# Nanobody swaps against a DUF2835 family protein

The target is a DUF2835 family protein from Halomonadaceae.

Target sequence: MAGESVIVDVVIHRDDWLRVYEGTAWRVWVRARDGRSVVFPARILQPWMEHEGVFGSFMIHYDGEGKFHSVEKIGDVPRDTPPSPIG

Starting nanobody, numbered sequentially along the chain: QVQLQESGGGLVQPGGSLRLSCAASGFSLSSRVVGWFRQAPGKEREFVAASSVFSPDKNYADSVKGRFTISTDNAKNTVYLQMNSLNSGDTAVYYCAADRLHFGDVDSENSYKYWGQGTQVTVSS

Predicted structure:
């Protein structure tokens, strides 16, 4: 299966991130910039966790079976980006 | 025993409506994306709709937007597909599916781990 990538704009506030750390929230559903709806484990963004939460635009690489390969922060999240649903 | 069980399929005239149900047992839908796919004879299985209880967002194939509505009832561990204004192009076996808890595009069948056995919808005049 060919590798795939997607750009997502993510806003996860500290309280929501604490739910991930505690194991009660696992998944983020976002609308990617190309219009696809994608879900992923919130913990792949842990390297960018800051005092207030996780904020940024990320490029995520994965394969067709959904196996995560890598993630890079490519910029600041656009102004007025709504909080990302997490559950 | 992990199961998804579809129901509600049948024969319907063009312009008619049907409501499909999919009940999950042996696991919870509360943290999963749930999707509907369909497969017409001689065709590849295609995405129809996806939803979850943790996000207000829903995703629909262009061919069904405005006619189909996906919904979930977390208390009943069940997902529904309301299908209105049916036409012959909607004739297919409809499958419900729950995601594999990995990274995934919600409209790709490879993002889903559990699948029902399917329920037949036939639209004929």
């Amino acid at each position: 299966m060919a590798g795939e990538s997607v750009i997502v704009d993510v806003v996860i506030h500290r309280d929501d991130w604490l739910r991930v750390y505690e194991g009660t929230a696992w998944r983020v559903w976002v609308r990617a910039r190309d219009g696809r709806s994608v879900v992923f484990p919130a913990r792949i963004l842990q390297p960018w966790m800051e005092h207030e939460g996780v904020f940024g635009s990320f490029m995520i690489h994965y394969d067709g079976e959904g196996k995560f390969h890598s993630v890079e922060k490519i910029g600041d999240v656009p102004r007025d980006t709504p909080p990302s649903p997490i559950g | 025993q992990v199961q998804l069980q579809e129901s509600g399929g049948g024969l319907v005239q063009p312009g008619g409506s049907l409501r499909l149900s999919c009940a999950a047992s042996g696991f919870s839908l509360s943290s999963r994306v749930v999707g509907w796919f369909r497969q017409a004879p001689g065709k590849e299985r295609e995405f129809v709709a996806a939803s979850s209880v943790f996000s207000p967002d829903k995703n629909y194939a262009d061919s069904v937007k405005g006619r189909f509505t996906i919904s979930t009832d977390n208390a009943k561990n069940t997902v529904y597909l309301q299908m209105n204004s049916l036409n012959s192009g909607d004739t297919a076996v409809y499958y419900c599916a729950a995601d594999r808890l990995h990274f995934g595009d919600v409209d790709s069948e490879n993002s889903y781990k559990y699948w029902g056995q399917g329920t037949q919808v036939t639209v004929s005049s």

All structures and binding effects described here come from computational prediction, not from laboratory measurement.

## Trial 1: Asp99Arg + Leu101Phe

Q: How does the starting design respond to these two CDR3 swaps?

A: The variant scores far below it. Asp99 forms a salt bridge with the target's Arg27, while Leu101 only grazes target Arg27 and Pro41. The variant has no reliable pose. Facing one arginine with another plausibly causes repulsion, though the bulkier Phe101 may contribute.

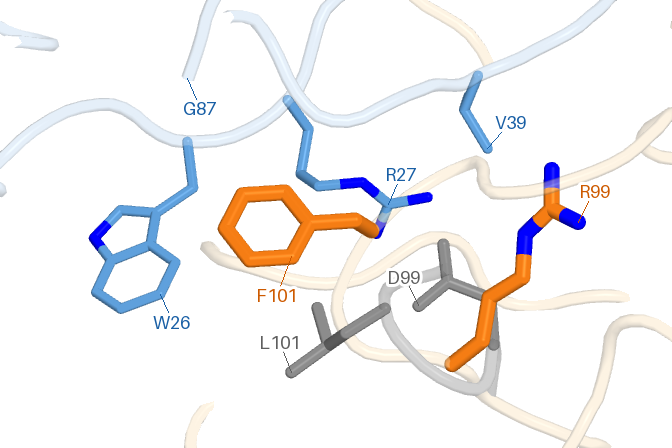
Asp99Arg + Leu101Phe, overlaid on the earlier pose near target Trp26, Arg27 and Val39, with old side chains gray, new ones orange and target residues blue. Dashes in these pictures mark polar contacts in a single prediction; a bond that most other predictions lack is treated as absent in the text.

## Trial 2: Ala50Phe

Q: What does an aromatic ring at this CDR2 position do?

A: The predicted effect is negative. Ala50 just brushes the target's Trp29, and with phenylalanine the complex cannot be placed confidently. There may be little room here.

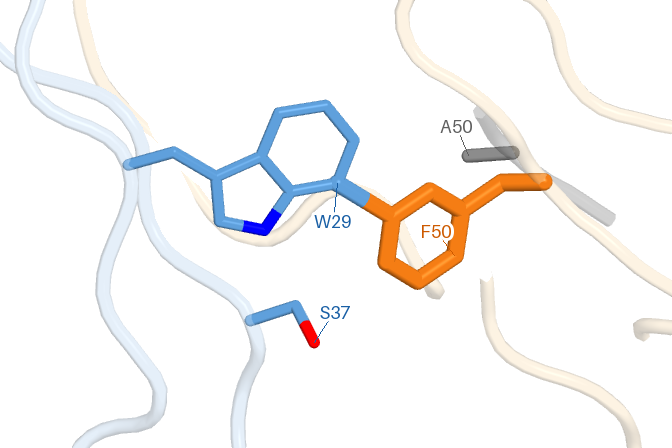
Ala50Phe beside target Trp29 and Ser37.

## Trial 3: His102Glu

Q: How does an acid fare in the middle of CDR3?

A: It scores above the starting design. Both residues make a backbone hydrogen bond to target Arg27, and binder Phe103 loses its backbone bond with target Gly66, so the contacts do not explain the gain. A negative charge may suit this arginine-rich surface. Glu102 is carried forward.

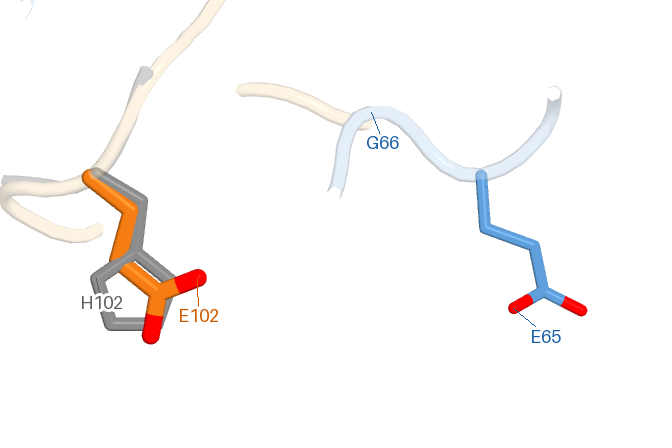
His102Glu with target Glu65 and Gly66.

## Trial 4: Ser55Tyr

Q: What happens when this CDR2 serine becomes tyrosine?

A: The design scores below the best design so far. Tyrosine lies against target Trp29 and Pro85, as serine does. Binder Ser31 gains a backbone bond to target Arg27, but Phe54 and Glu102 lose hold of that arginine, and Asp57 leaves target Trp29. The large ring seems to displace its neighbors.

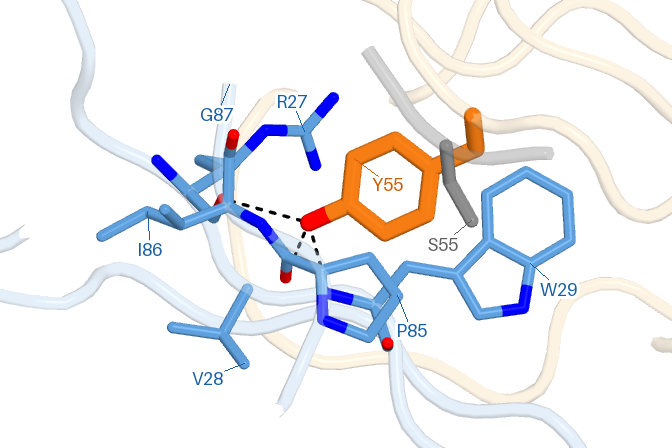
Ser55Tyr among target Arg27, Trp29 and Pro85.

## Trial 5: Ser55Val + Gly104Ile

Q: What comes of a branched hydrophobic residue in each of CDR2 and CDR3?

A: The predicted effect is strongly positive. Val55 keeps serine's contacts with target Trp29 and Pro85 and adds Ile86. Ile104 retains glycine's backbone hydrogen bond with target Val39 and also rests against that residue, which binder Phe54 now reaches too. Some CDR2 contacts are traded for others. Extra nonpolar burial probably helps, but the credit cannot be divided. Both swaps stay.

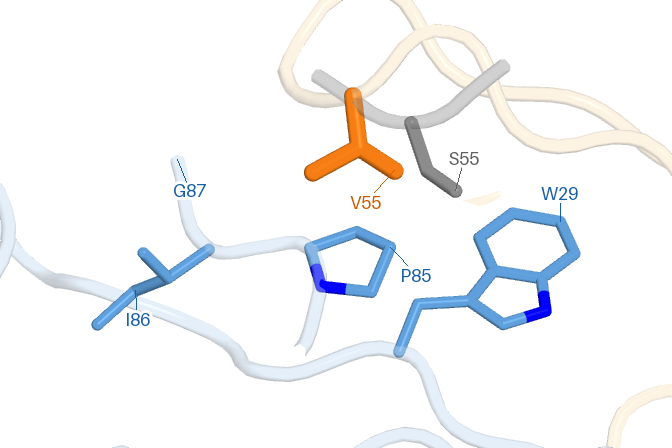
Ser55Val against target Trp29, Pro85 and Ile86.

## Trial 6: Ile104Leu + Val106Ala

Q: How do two conservative CDR3 swaps fare together?

A: They score far below the best design so far. Leu104 preserves both interactions with target Val39. Ala106 keeps valine's packing and backbone bond with target Ser37 but falls short of Trp29. Binder Phe54 also loses target Val39, and Glu102 its bond to target Arg27. Uncovering the tryptophan is a plausible cost, although leucine's different shape may matter too.

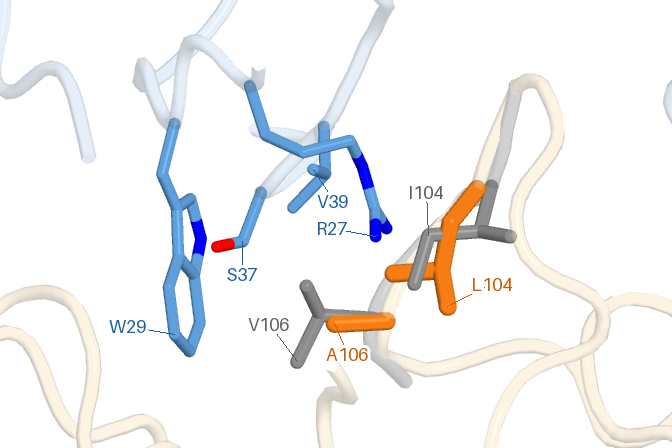
Ile104Leu + Val106Ala by target Trp29, Ser37 and Val39.

## Trial 7: Phe54Pro + Ile104Thr

Q: What follows from proline in CDR2 and threonine in CDR3?

A: The predicted effect is about neutral. Phe54 touches target Arg27, Val39 and Gly87, whereas proline makes no lasting contact. Thr104 keeps the backbone bond with target Val39 and exchanges packing for a hydrogen bond to Arg27. Binder Asp105 gains a salt bridge with target Arg36. The polar gains may offset the lost packing. Neither swap is kept.

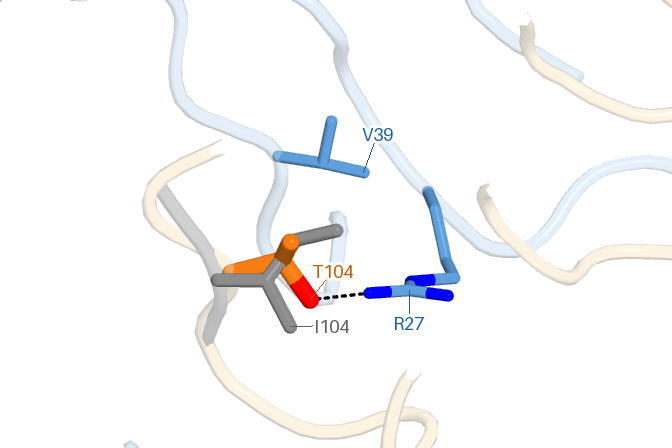
Ile104Thr near target Arg27 and Val39.

## Trial 8: Leu101His

Q: What does histidine do in place of this CDR3 leucine?

A: It scores below the best design so far. Leucine hardly meets target Arg27, while histidine settles against target Trp26. That new contact does not explain the drop; leucine may help shape the loop itself.

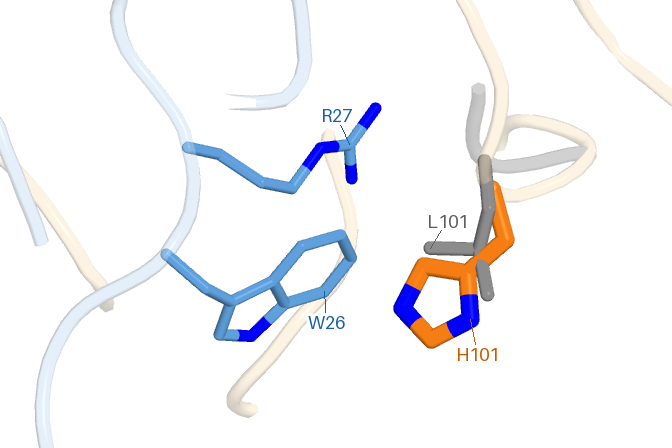
Leu101His next to target Trp26 and Arg27.

## Trial 9: Asn59Phe + Glu102Val

Q: What if polar residues in CDR2 and CDR3 both turn hydrophobic?

A: The predicted effect is strongly negative. Asn59 hydrogen-bonds to the target's Arg31, and Glu102 bonds through its backbone to target Arg27. No dependable pose remains after the swaps. Removing polar partners from a basic surface could be responsible, but neither swap is tested alone.

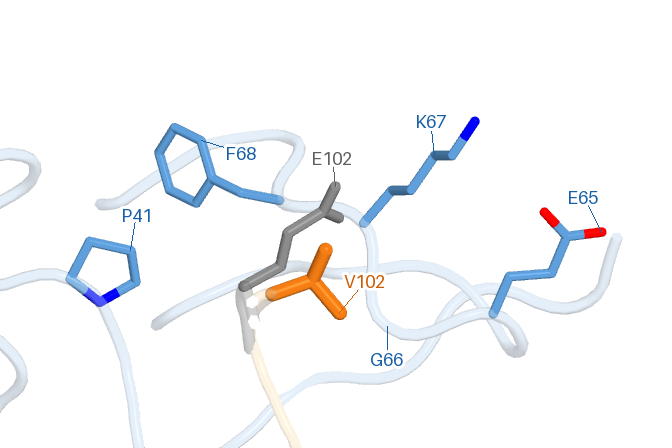
Glu102Val near target Pro41, Gly66 and Lys67.

## Trial 10: Arg100Asn + Phe103Leu

Q: What is the result of shortening these two CDR3 side chains?

A: The pair scores below the best design so far. Arg100 bonds to the backbone of target Glu65 and touches Gly66; asparagine holds neither. Phe103 fills a hydrophobic pocket of target Val6, Val38, Phe40, Ile60 and Tyr62, whereas leucine meets only Val39. Binder residues 104 and 105 pick up target Tyr62, suggesting a shifted loop. Vacating the pocket is a likely cost, though both swaps remove contacts.

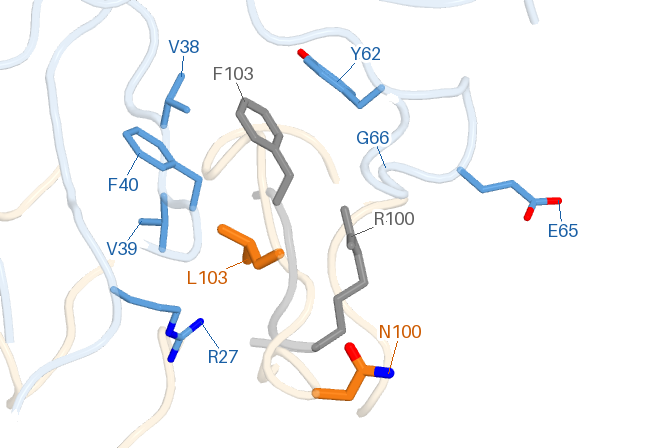
Arg100Asn + Phe103Leu among target Val38, Phe40, Tyr62 and Glu65.

## Trial 11: Ser31Asn + Asp57Lys

Q: How does a polar CDR1 swap combine with a charge reversal in CDR2?

A: The predicted effect is positive. Asn31 retains serine's backbone bond to target Arg27 and adds packing on Trp26. Lys57 touches target Trp29 and Pro85, as aspartate does, and binder Ser52 regains Trp29, lost in trial 5. Lysine's long aliphatic stem may suit those rings, but either swap could account for the gain. Both are carried forward.

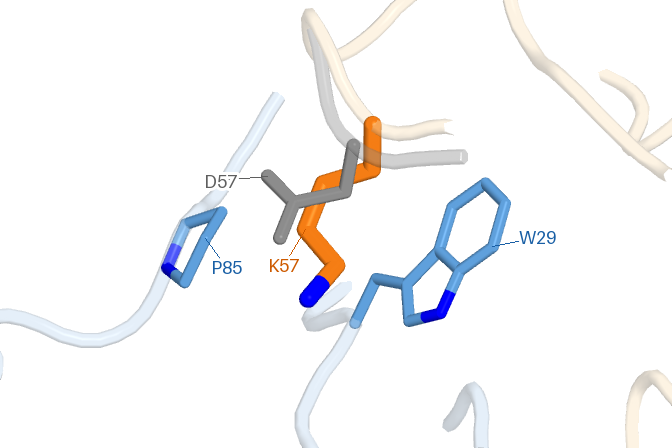
Asp57Lys beside target Trp29 and Pro85.

## Trial 12: Phe54Asn

Q: How does a small amide compare with this CDR2 ring?

A: Asparagine scores below phenylalanine. Of target Arg27, Val39 and Gly87, it touches only the glycine, which binder Val55 now also reaches. The ring's coverage appears useful; its removal in trial 7 may have been cushioned by the polar contacts gained there.

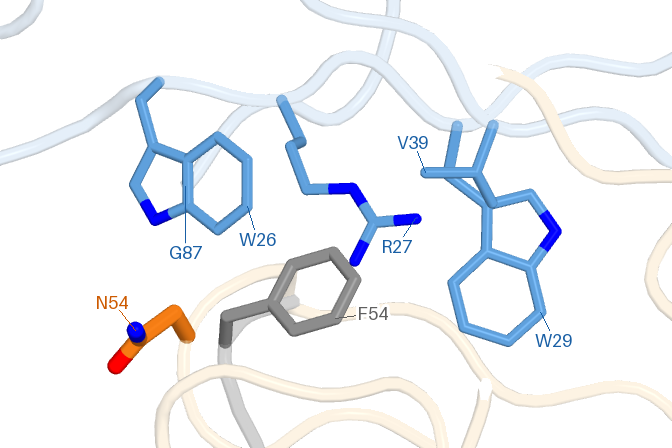
Phe54Asn with target Arg27, Val39 and Gly87.

## Trial 13: Ala50Tyr + Asp99Gln

Q: What do tyrosine in CDR2 and glutamine in CDR3 do together?

A: Their predicted effect is strongly negative. The small alanine by target Trp29 becomes a ring, and the acid paired with target Arg27 loses its charge. No trustworthy pose emerges. Crowding, as suspected in trial 2, and the missing salt bridge could each contribute.

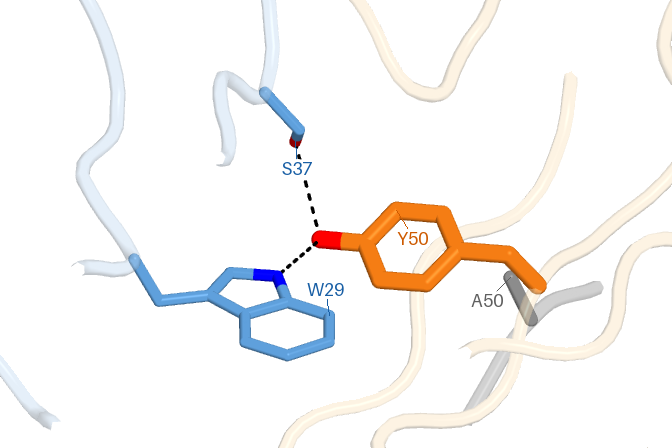
Ala50Tyr near target Trp29 and Ser37.

## Trial 14: Ser52Pro + Leu101Asn

Q: How does the design take proline in CDR2 with asparagine in CDR3?

A: It scores far below the best design so far. Position 52 moves from target Trp29 to Val39. Leu101, by now against target Trp26, gives way to an asparagine bonded to the backbone of target Glu65. Binder Val33 and Val55 also leave Trp29, and Asp99 loses its salt bridge with target Arg27. The new contacts apparently cannot make up for loosening both sites.

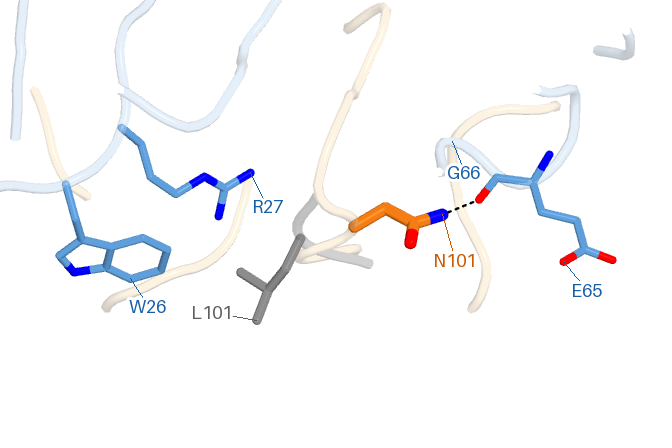
Leu101Asn among target Trp26, Arg27 and Glu65.

## Trial 15: Asp105Ile

Q: What happens when this CDR3 acid becomes hydrophobic?

A: The variant scores above the best design so far. Aspartate lies against target Arg36 without a salt bridge; isoleucine keeps that contact and adds Tyr62. Binder Phe103 gains target Phe68 and Arg100 bonds to the backbone of target Gly66, although packing on target Trp26 and Glu65 is lost. Isoleucine probably extends the hydrophobic cluster around Phe103. It is kept.

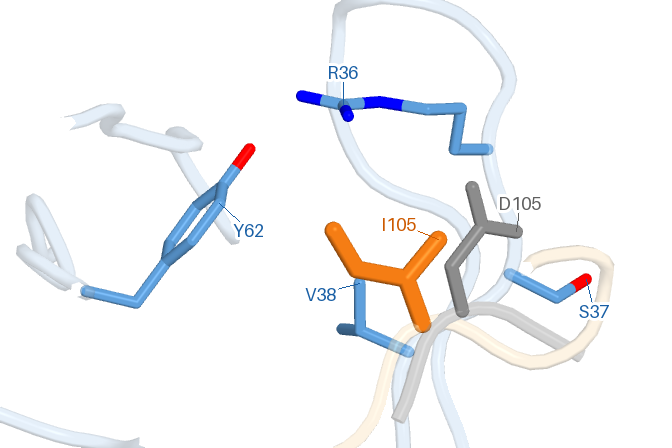
Asp105Ile against target Arg36 and Tyr62.

## Trial 16: Asp99Glu + Leu101His

Q: What does a longer acid do alongside histidine in CDR3?

A: The predicted effect is negative. Glu99 maintains the salt bridge with target Arg27, and position 101 goes from skimming that arginine to touching target Lys67. Binder Arg100 trades its bond to target Gly66 for a salt bridge with Glu65, while binder Asn31 loses its bond to Arg27. Histidine alone is unfavorable in trial 8, so glutamate need not be the cause.

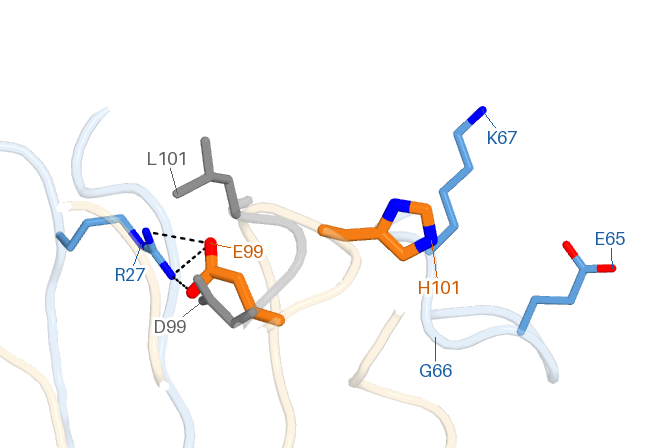
Asp99Glu + Leu101His near target Arg27, Glu65 and Lys67.

## Trial 17: Asp99Glu + Asp107Pro

Q: How does the same acid fare with a proline later in CDR3?

A: This pair scores far below the best design so far. Asp99 pairs with target Arg27, while Asp107 has no stable target contact. The variant's placement is uncertain. Since Glu99 can form the salt bridge, proline may be distorting the loop, though it is not tested alone.

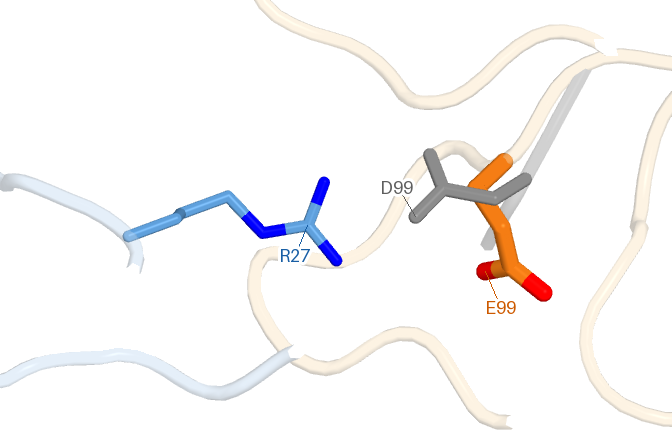
Asp99Glu, overlaid on the earlier pose, beside target Arg27.

## Trial 18: Ala50Ile

Q: What does a branched aliphatic side chain do at this CDR2 position?

A: The predicted effect is strongly negative. Isoleucine, like alanine, scarcely reaches target Trp29. Binder Asn59 gains a hydrogen bond to target Ser37 and Leu101 meets target Trp26, so the contacts leave the drop unexplained. As with the aromatic swaps here, bulk may disturb the nanobody's own packing.

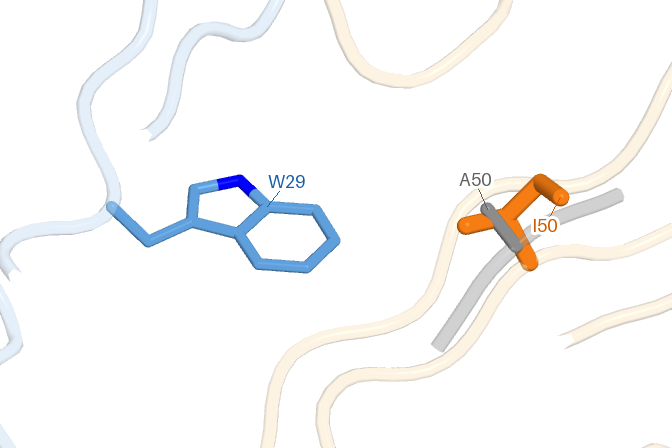
Ala50Ile beside target Trp29.

## The resulting design

The best design overall comes from trial 15 and carries Ser31Asn + Ser55Val + Asp57Lys + His102Glu + Gly104Ile + Asp105Ile. It scores far above the start, with a confidently predicted interface.

Final sequence: QVQLQESGGGLVQPGGSLRLSCAASGFSLSNRVVGWFRQAPGKEREFVAASSVFVPKKNYADSVKGRFTISTDNAKNTVYLQMNSLNSGDTAVYYCAADRLEFIIVDSENSYKYWGQGTQVTVSS

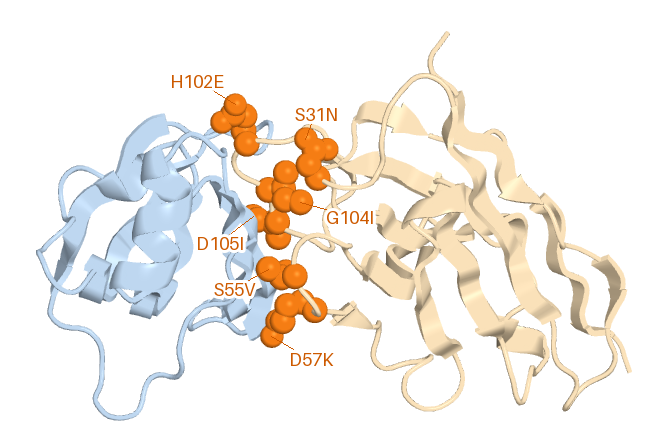
The whole final complex, with the target pale blue, the binder pale orange and side chains that differ from the start as orange spheres.

## What this target wants from a binder

The predictions favor a hydrophobic CDR3 stretch laid along the target's Ser37–Val39 strand. Phe103 fills the pocket of target Val6, Val38, Phe40, Ile60, Tyr62 and Phe68, with Ile105 alongside on Tyr62. Ile104 and Val106 supply backbone hydrogen bonds and branched side chains for packing.

Around target Trp29 and the Pro85–Gly87 tail, they favor snug coverage by binder Val33, Ser52, Phe54, Val55, Lys57 and Val106. Polar groups suit the basic residues: Asp99 pairs with target Arg27, and in the final model Glu102 pairs with target Arg43. Binder Arg100 adds a bond to the backbone of the target's Gly66.

The predictions argue against bulk at binder position 50, tyrosine at 55, asparagine at 54 and histidine at 101. With less certainty, because these swaps come in pairs, they also disfavor removing the acid at 99, shrinking 100, 103 or 106, making 59 and 102 hydrophobic, and placing proline at 52 or 107.